Nanobody substitutions against a Bacteroidota DNA-deoxyinosine glycosylase

The target is a DNA-deoxyinosine glycosylase from Bacteroidota, with this sequence: MIEKHPFPPFVPKDCKILVIGSFPGKESTQAKREDDWFYGAKRNQFWKLLENVYNIELKTKDDKKNLFNKAKIGITDIIESCERKENSNSDSNLINKTYNSKLAEIIETNPIDKILFTSKGVKNEFCQHFKVPENVNLITLPSPSPIYRRMSFERKAEIYKIHFPKL

Its site comprises the end of a helix and the loops nearby, a surface that mixes charged side chains, prolines and accessible backbone.

The starting binder is a nanobody: EVQLVESGGGLVQPGGSLRLSCTASGMISSANRMGWYRQAPGNQRELAATIFSNGRTYYADSVKGRFTISRDKNTVYLQMNSLKPEDTAVYYCHLRILVGLLFPIPYWGQGTQVTVSS

In silico complex, binder last:
């Protein structure tokens, strides 16, 4: 079954930093929830990490968008559509991928100087299919997935704090 | 190969004006991104102003309201008004050409010195 990315890229005016992931989980692509957004799965740590970094609450989609507008952070994924082998949330089981056709335009029409990837796998796949100018800093964040157990939440938050902009 | 020819730098008193220009030789289109970076001694090169491929303009906060970027075909201009000593830097013309799918190629001018001093 072909799954389509349920969320358009979010790109604030004069975006400086772009967060890039792979593709949302089945919970977002196979069930429609009104307040769902990037990294919206209940156990995903992405928004909890940013609450820690900025010392704020991010309860609604609008809270998250307001933060990203203020911080000039955009968010998108590299995959536009794909299929899941064995109906798994694992990125390694994504096949028959169609890549994000808007990504080059986003990078070329915004003053982006840093890209934050949510895993090594995403960065590696990005570099195979896309190329950016040498003056754009490419950073890998520790995965916000709870199954990434090599690093504590506190250590992830320290690394996120280093790379996310101050308000 | 694309070449960038810059002109218009120099010495000016605080409050003065300069107009930089940069002409790209070779085959480029209006969809290519053009702009200006600057680098003061001891600092990293920073984006000062650009015209993006979709025609939008961007200005760093330090130059908003004083600098105006414009473009006529292969030539980009930077009108710099109300110049301050802090604007003293080498100004580099920058062009990005998107070739194929997602393959931007950066081009840089040799740089032109702008000095603002009394």
């Amino acid at each position: 079954m072909i799954e389509k990315h349920p969320f358009p890229p979010f790109v604030p005016k004069d975006c400086k930093i772009l967060v890039i992931g792979s593709f949302p989980g089945k919970e977002s692509t196979q069930a429609k929830r009104e307040d769902d957004w990037f990294y919206g799965a209940k156990r995903n740590q992405f928004w909890k990490l940013l609450e820690n970094v900025y010392n704020i609450e991010l309860k609604t989609k609008d809270d998250k968008k307001n933060l990203f507008n203020k911080a000039k952070i955009g968010i998108t994924d590299i995959i536009e559509s794909c299929e899941r082998k064995e109906n798994s949330n694992s990125d390694s089981n994504l096949i028959n991928k169609t890549y994000n056709s808007k990504l080059a335009e986003i990078i070329e029409t915004n003053p982006i100087d840093k890209i934050l990837f949510t895993s090594k796998g995403v960065k590696n796949e990005f570099c195979q299919h896309f190329k950016v100018p040498e003056n754009v800093n490419l950073i890998t964040l520790p995965s916000p997935s709870p199954i990434y157990r090599r690093m504590s939440f506190e250590r992830k938050a320290e690394i996120y704090k280093i790379h996310f902009p101050k308000l | 190969e694309v070449q960038l020819v810059e002109s218009g730098g120099g010495l000016v008193q605080p409050g003065g004006s300069l107009r930089l220009s940069c002409t790209a030789s070779g085959m480029i289109s209006s969809a290519n991104r053009m702009g200006w970076y600057r680098q003061a001694p001891g600092n990293q090169r920073e984006l000062a102003a650009t015209i993006f491929s979709n025609g939008r303009t961007y200005y760093a906060d330090s130059v908003k309201g004083r600098f105006t970027i414009s473009r006529d075909k292969n030539t980009v201009y930077l009108q710099m008004n109300s110049l301050k000593p802090e604007d003293t830097a080498v100004y580099y013309c920058h062009l990005r050409i998107l070739v194929g799918l997602l393959f931007p190629i950066p081009y840089w001018g040799q740089g032109t010195q702008v000095t603002v001093s009394s």

Residues are numbered sequentially along each chain, not by an antibody scheme. All structures and binding outcomes here are computed, and none is measured.

At the start, the binder's CDR1 and CDR2 loops meet the target from Thr109 to Pro111, and CDR2 also reaches target Asp14. CDR3 lies along target Phe130, Lys131 and Pro133, while binder Arg96 forms a salt bridge with target Glu108. Each step alters the parent, meaning the best design so far, and is compared with it.

Step 1 is F52V+S53N, in CDR2. Binder Phe52 rests against target Thr109, Asn110 and Pro111, while its neighbor Ser53 only grazes Thr109. The variant is predicted to bind worse and is dropped. It has no reliably modelled position on the target. Valine may be too short to replace the ring, but the two substitutions cannot be judged separately.

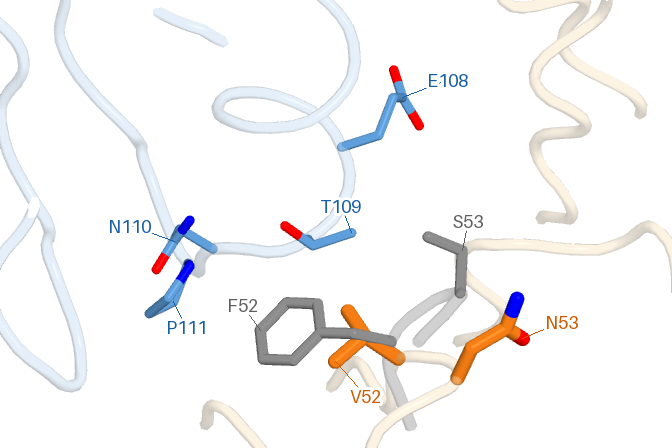
F52V+S53N beside target Glu108 to Pro111, with old side chains in gray, new ones in orange and target residues in blue. Dashes in these pictures mark polar contacts in a single prediction; the text counts only contacts that most of the models share.

Step 2 makes F103H in CDR3, where the binder's phenylalanine lies against target Lys131. This design ranks lower, so the parent stays. Its placement is too uncertain to give contacts. A smaller, more polar ring is plausibly a poorer partner for the hydrocarbon stretch of the lysine side chain.

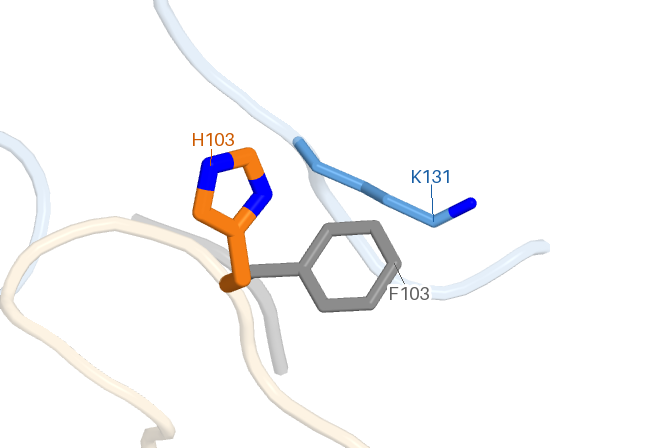
F103H next to target Lys131.

Step 3 combines F103Y+P106S in CDR3. Binder Phe103 leans on target Lys131, and binder Pro106 has only marginal contact with target Glu134. The pair is predicted to bind better and becomes the parent. Tyr103 keeps the lysine contact, and Ser106 settles against Glu134. Elsewhere, binder Tyr58 gains a hydrogen bond to target Lys16, and binder Pro104 loses contact with target Glu108. Removing a proline may let the loop adjust, though neither substitution can be credited alone.

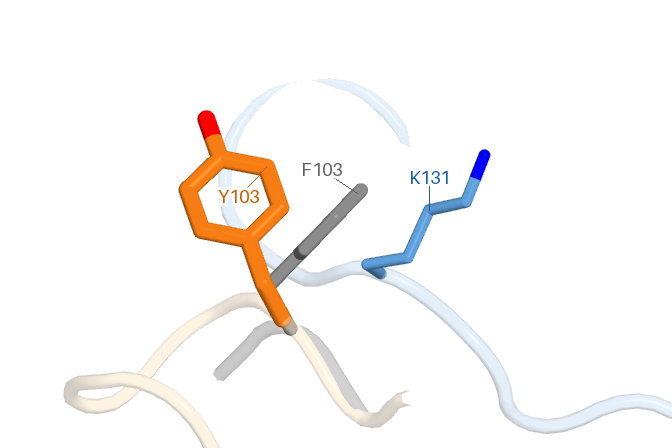
F103Y next to target Lys131.

Step 4 tries R33H in CDR1. The binder's arginine donates hydrogen bonds to the backbone of target Glu108 and Asn110. The variant is expected to be a much weaker binder and is set aside. No dependable complex emerges. Helix ends often expose carbonyl oxygens that suit a long, positive donor, and histidine probably cannot span the same ones.

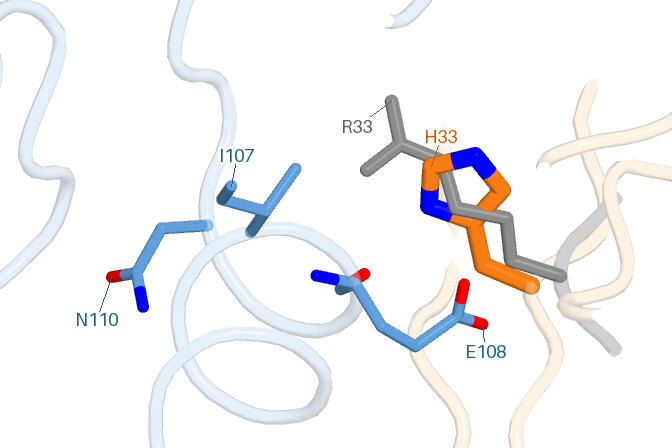
R33H with target Ile107, Glu108 and Asn110.

Step 5 alters two loops with F52Y+L102I. Binder Phe52 covers target Thr109 to Pro111. In CDR3, Leu102 touches target Phe130 and shares a backbone hydrogen bond with target Lys131. The design ranks far lower and is discarded. Its binding geometry is unresolved. The added hydroxyl might crowd the CDR2 contact, or isoleucine's branching near the main chain might disturb the backbone pairing.

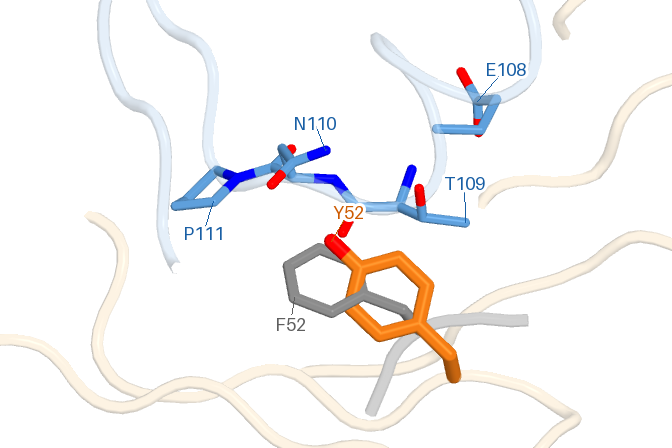
F52Y near target Glu108 to Pro111, with the variant superposed on the parent's pose.

Step 6, Y103M, replaces the binder ring lying against target Lys131 with a flexible chain. It ranks about the same, and the parent keeps tyrosine. Methionine only brushes the lysine, and the hydrogen bond from binder Tyr58 to target Lys16 disappears. Neither contact seems to be decisive in this parent.

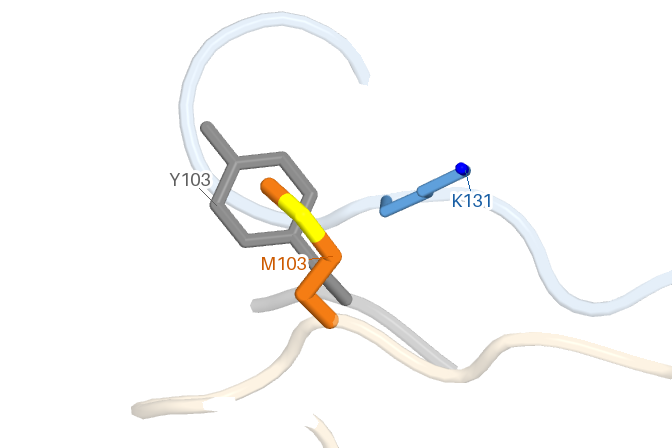
Y103M beside target Lys131.

Step 7 is P104I, at a CDR3 proline that contacts target Lys131 and Pro133. The variant is predicted to bind far better and is carried forward. Ile104 fits among target Ala104, Ile107, Glu108, Val132 and Pro133, and forms a backbone hydrogen bond with Lys131. Binder Arg33 shifts one backbone bond from target Glu108 to Ile107, and binder Ser106 gains contact with target Pro133. The likely benefit is twofold: isoleucine fills a largely hydrophobic patch between helix and loop, and its backbone has the NH donor that proline lacks.

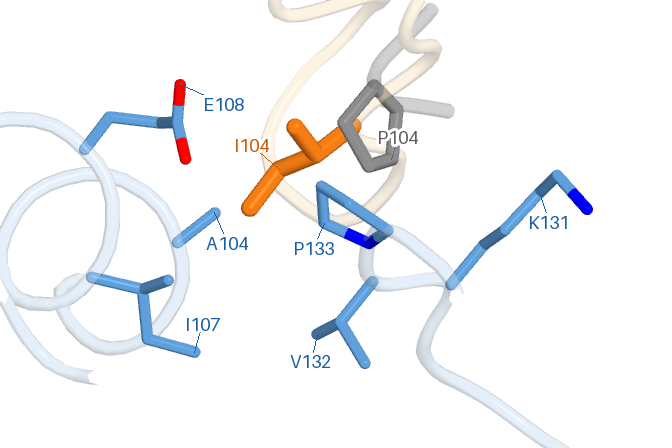
P104I among target Ala104, Ile107, Glu108 and Lys131 to Pro133.

Step 8 brings L102E+I104Y to CDR3. Binder Leu102 sits against target Phe130, and binder Ile104 occupies the patch between helix and loop. The result is expected to be a much weaker binder and is not kept. Glu102 scarcely reaches target Lys131. Tyr104 contacts target Lys131 to Pro133 but not the helix, and both positions lose their backbone bonds to Lys131. Tyrosine may be too bulky and glutamate a poor partner for Phe130, with the share of each unknown.

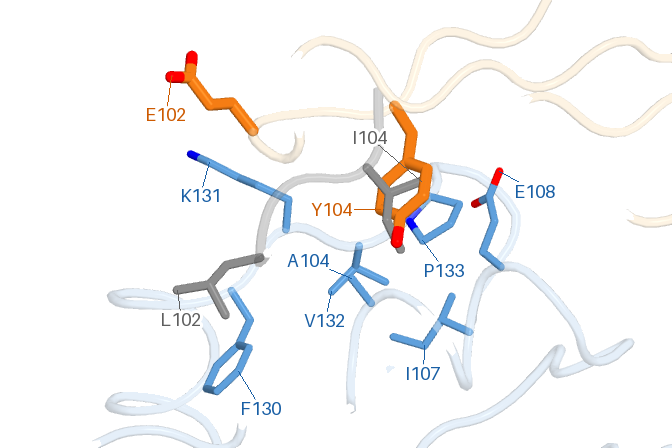
L102E+I104Y with target Ala104, Ile107, Glu108 and Phe130 to Pro133.

Step 9 makes R56S in CDR2. Binder Arg56 forms a salt bridge with target Asp14 and a hydrogen bond to the backbone of target Thr109. The variant ranks far lower, so arginine stays. Serine makes no lasting contact with the target, presumably because it has neither the length nor the charge to link these two parts of the site.

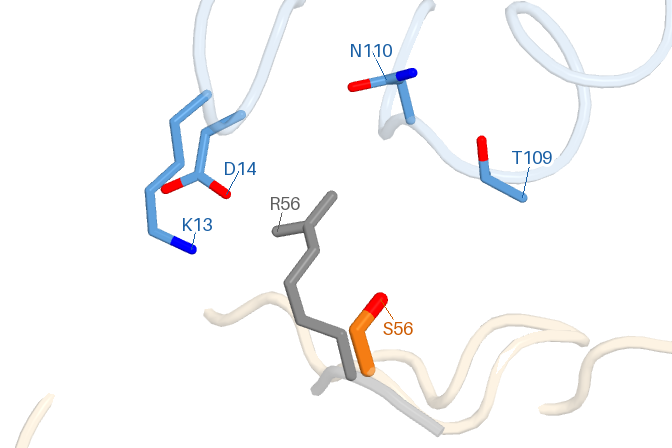
R56S with target Lys13, Asp14, Thr109 and Asn110.

Step 10 introduces I97R at a CDR3 position with no stable target contact. It is predicted to bind about as well as the parent, which is retained. Arginine finds no steady partner either, suggesting that this side chain has little part in the interface.

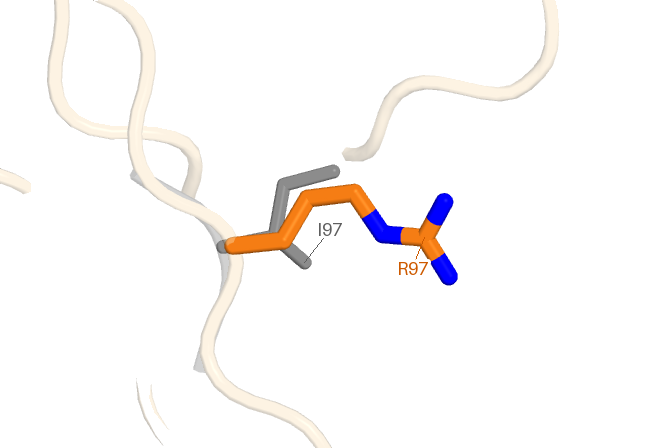
I97R, with no target residue near enough to draw.

Step 11 is F52N, exchanging the binder ring over target Thr109, Asn110 and Pro111 for a small amide. The design is predicted to bind much worse and is dropped. It cannot be placed on the target with confidence. As a single substitution, it ties the loss to position 52, probably through removal of a broad nonpolar surface.

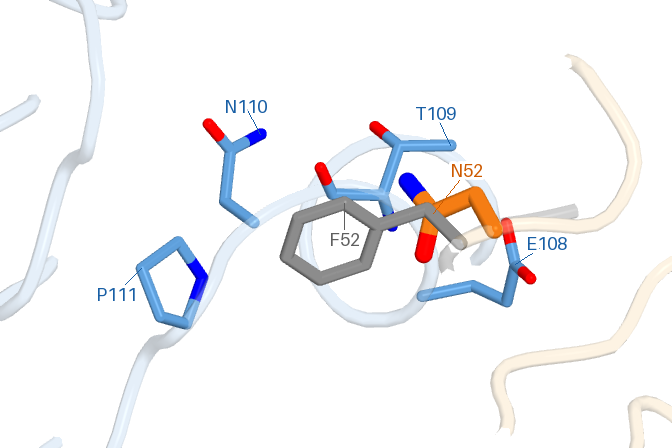
F52N facing target Glu108 to Pro111.

Step 12 tests H94Y at the base of CDR3, where the histidine lightly touches target Asn135. The ranking is essentially unchanged, and so is the parent. Tyrosine has no persistent target contact. Binder Arg56 gains a hydrogen bond to target Asn110, while binder Ser106 loses contact with target Pro133. The position appears peripheral.

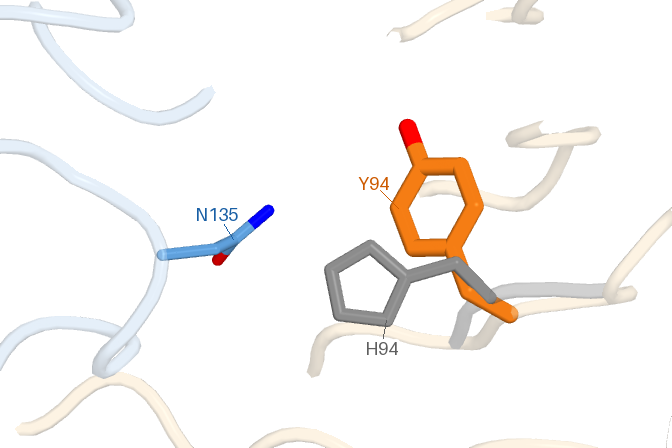
H94Y near target Asn135.

Step 13 makes Y58V in CDR2. Binder Tyr58 lies against target Asp14 and Pro111 and hydrogen-bonds to target Lys16. The variant is expected to be a far weaker binder and is left behind. There is no trustworthy pose to inspect, but valine is probably too short to cover the surface that the ring spans.

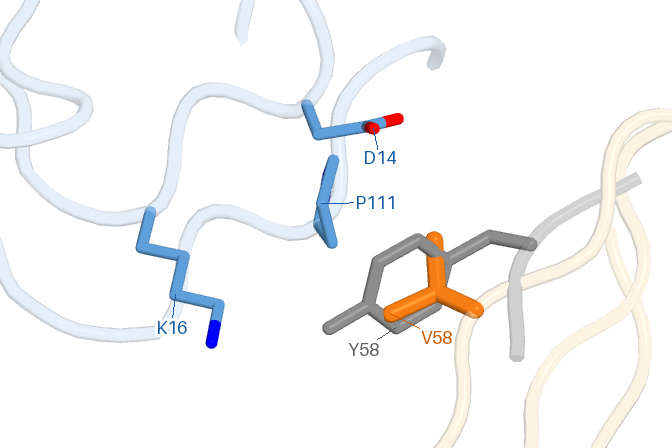
Y58V with target Asp14, Lys16 and Pro111.

Step 14, R33E, reverses a charge in CDR1. In this parent, Arg33 bonds to the backbone of target Ile107 and Asn110 and rests against Glu108. The design ranks far lower and is rejected. Its contacts are uncertain. Glutamate cannot donate hydrogen bonds to carbonyls and may be repelled by target Glu108. Together with R33H, this suggests a need for a long, positively charged donor.

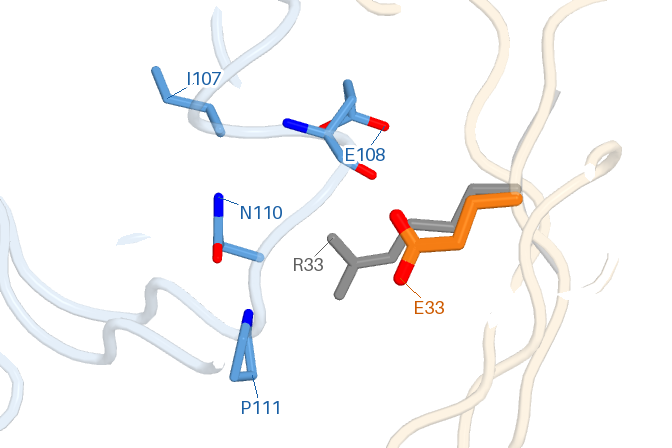
R33E near target Ile107, Glu108, Asn110 and Pro111, with the variant superposed on the parent's pose.

Step 15 is L102R in CDR3, where leucine contacts target Phe130 and pairs with the backbone of target Lys131. The variant is expected to be a stronger binder and becomes the parent. Arg102 preserves both interactions and also reaches target Tyr99 and His129. Its long chain probably stands in for leucine, while its flat, cationic tip suits the aromatic surroundings.

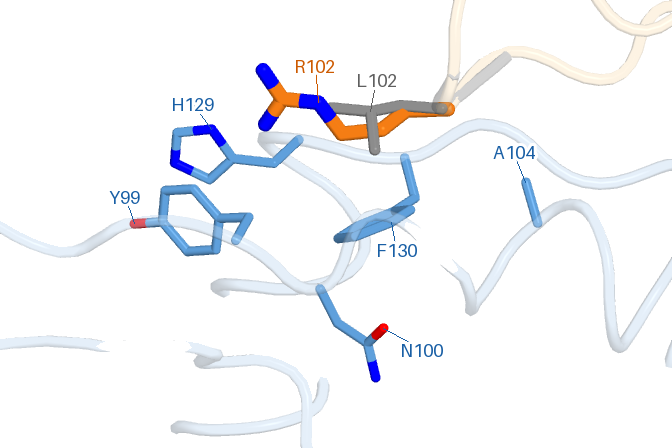
L102R with target Tyr99, Asn100, Ala104, His129 and Phe130.

Step 16 tries Y58N. Binder Tyr58 now touches target Asp14 and Pro111, without the earlier bond to Lys16. The design is predicted to bind much worse, and tyrosine remains. Asn58 holds only Pro111. Farther away, binder Arg102 loses target His129, and the binder's framework Trp108 loses target Asn135. As with valine, the missing ring is the likely cause, and the distant losses hint that it helps seat the whole nanobody.

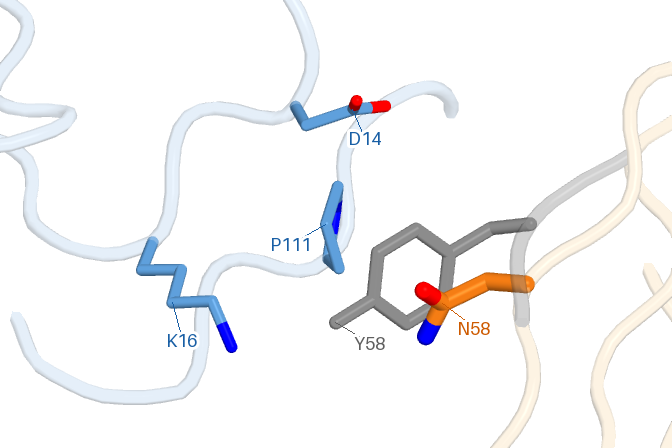
Y58N beside target Asp14, Lys16 and Pro111.

Step 17 makes F52H, changing the kind of ring that the binder sets against target Thr109 to Pro111. It ranks lower and is not adopted. His52 touches Thr109 and hydrogen-bonds to target Glu108, and binder Asn32 and Tyr37 gain bonds to target Glu108 and Asp113, respectively. However, binder Arg56 loses its salt bridge and backbone bond, and binder Arg33 loses its bond to target Ile107. The polar ring seems to favor a shifted arrangement whose new bonds do not repay those lost.

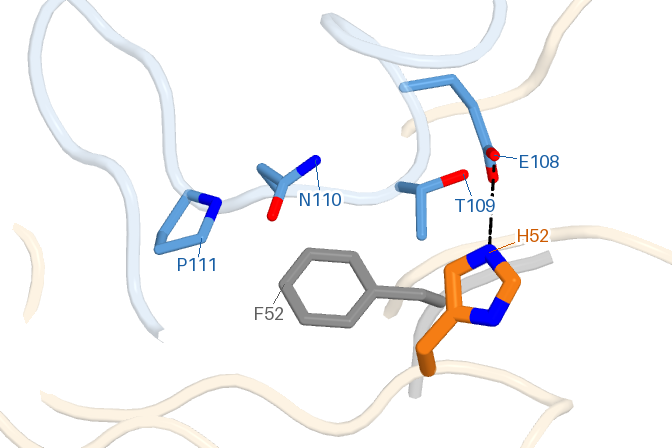
F52H beside target Glu108 to Pro111.

Step 18 combines Y58F+I104R. Binder Tyr58 rests on target Asp14 and Pro111, and binder Ile104 sits between the target's helix and its Lys131 to Pro133 loop. The variant is predicted to bind far worse, leaving the parent in place. No reliable arrangement is found. Putting a charge into the largely hydrophobic patch seems more disruptive than removing a hydroxyl, but neither substitution is tested alone.

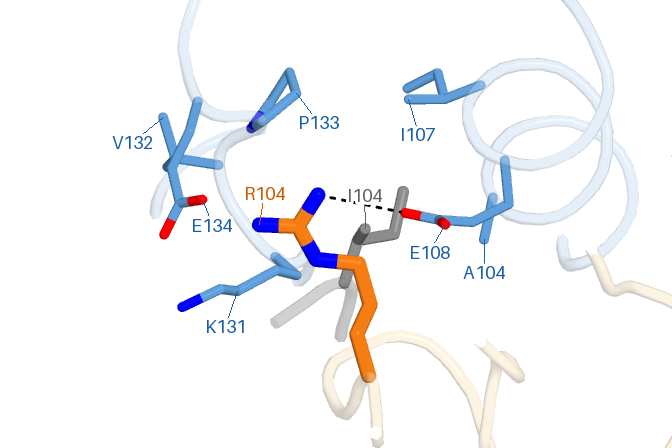
I104R among target Ala104, Ile107, Glu108 and Lys131 to Glu134.

The best design overall comes from step 15. It carries L102R+F103Y+P104I+P106S, has a confidently modelled interface, and is predicted to bind far better than the starting nanobody.

Its sequence is: EVQLVESGGGLVQPGGSLRLSCTASGMISSANRMGWYRQAPGNQRELAATIFSNGRTYYADSVKGRFTISRDKNTVYLQMNSLKPEDTAVYYCHLRILVGLRYIISYWGQGTQVTVSS

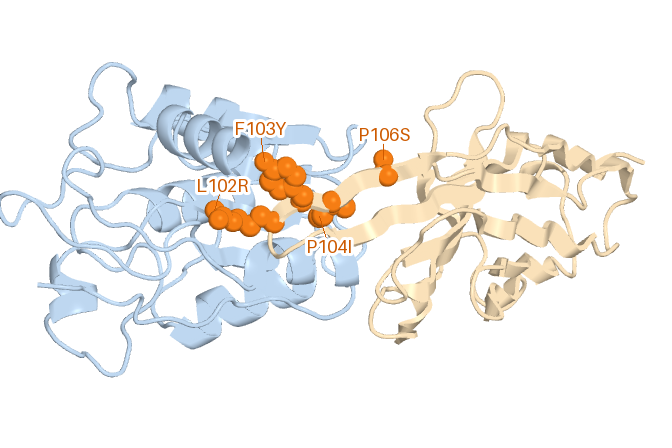
The final complex, with the target in pale blue, the binder in pale orange and the side chains that differ from the start as orange spheres.

Around the target's helix end, the predictions favor two long cationic donors and two aromatic rings. Binder Arg33 bonds to the backbone of target Ile107, Glu108 and Asn110, and binder Arg56 links target Asp14 with Thr109 and Asn110. Binder Phe52 supplies a nonpolar face for target Thr109 to Pro111, and binder Tyr58 covers target Asp14 and Pro111. Every variant altering one of these four ranks lower. Binder Arg96 also pairs with target Glu108, though no substitution tests its importance.

Along CDR3, the predictions favor backbone pairing with target Lys131 from binder positions 102 and 104. Isoleucine at 104, an aliphatic side chain bridging helix and loop, gives the largest predicted gain, and arginine at 102 extends contact to the target's aromatic residues. Binder position 103 accepts tyrosine or methionine, while serine at 106 is supported only together with F103Y. Binder positions 94 and 97 are indifferent to the substitutions tried.

The predictions argue against shortening the arginines at binder positions 33 and 56, reversing the charge at 33, using small or polar replacements at 52 and 58, and placing histidine at 103. Less certainly, because the evidence comes from paired substitutions, they also disfavor an acid at 102 and a bulky or charged side chain at 104.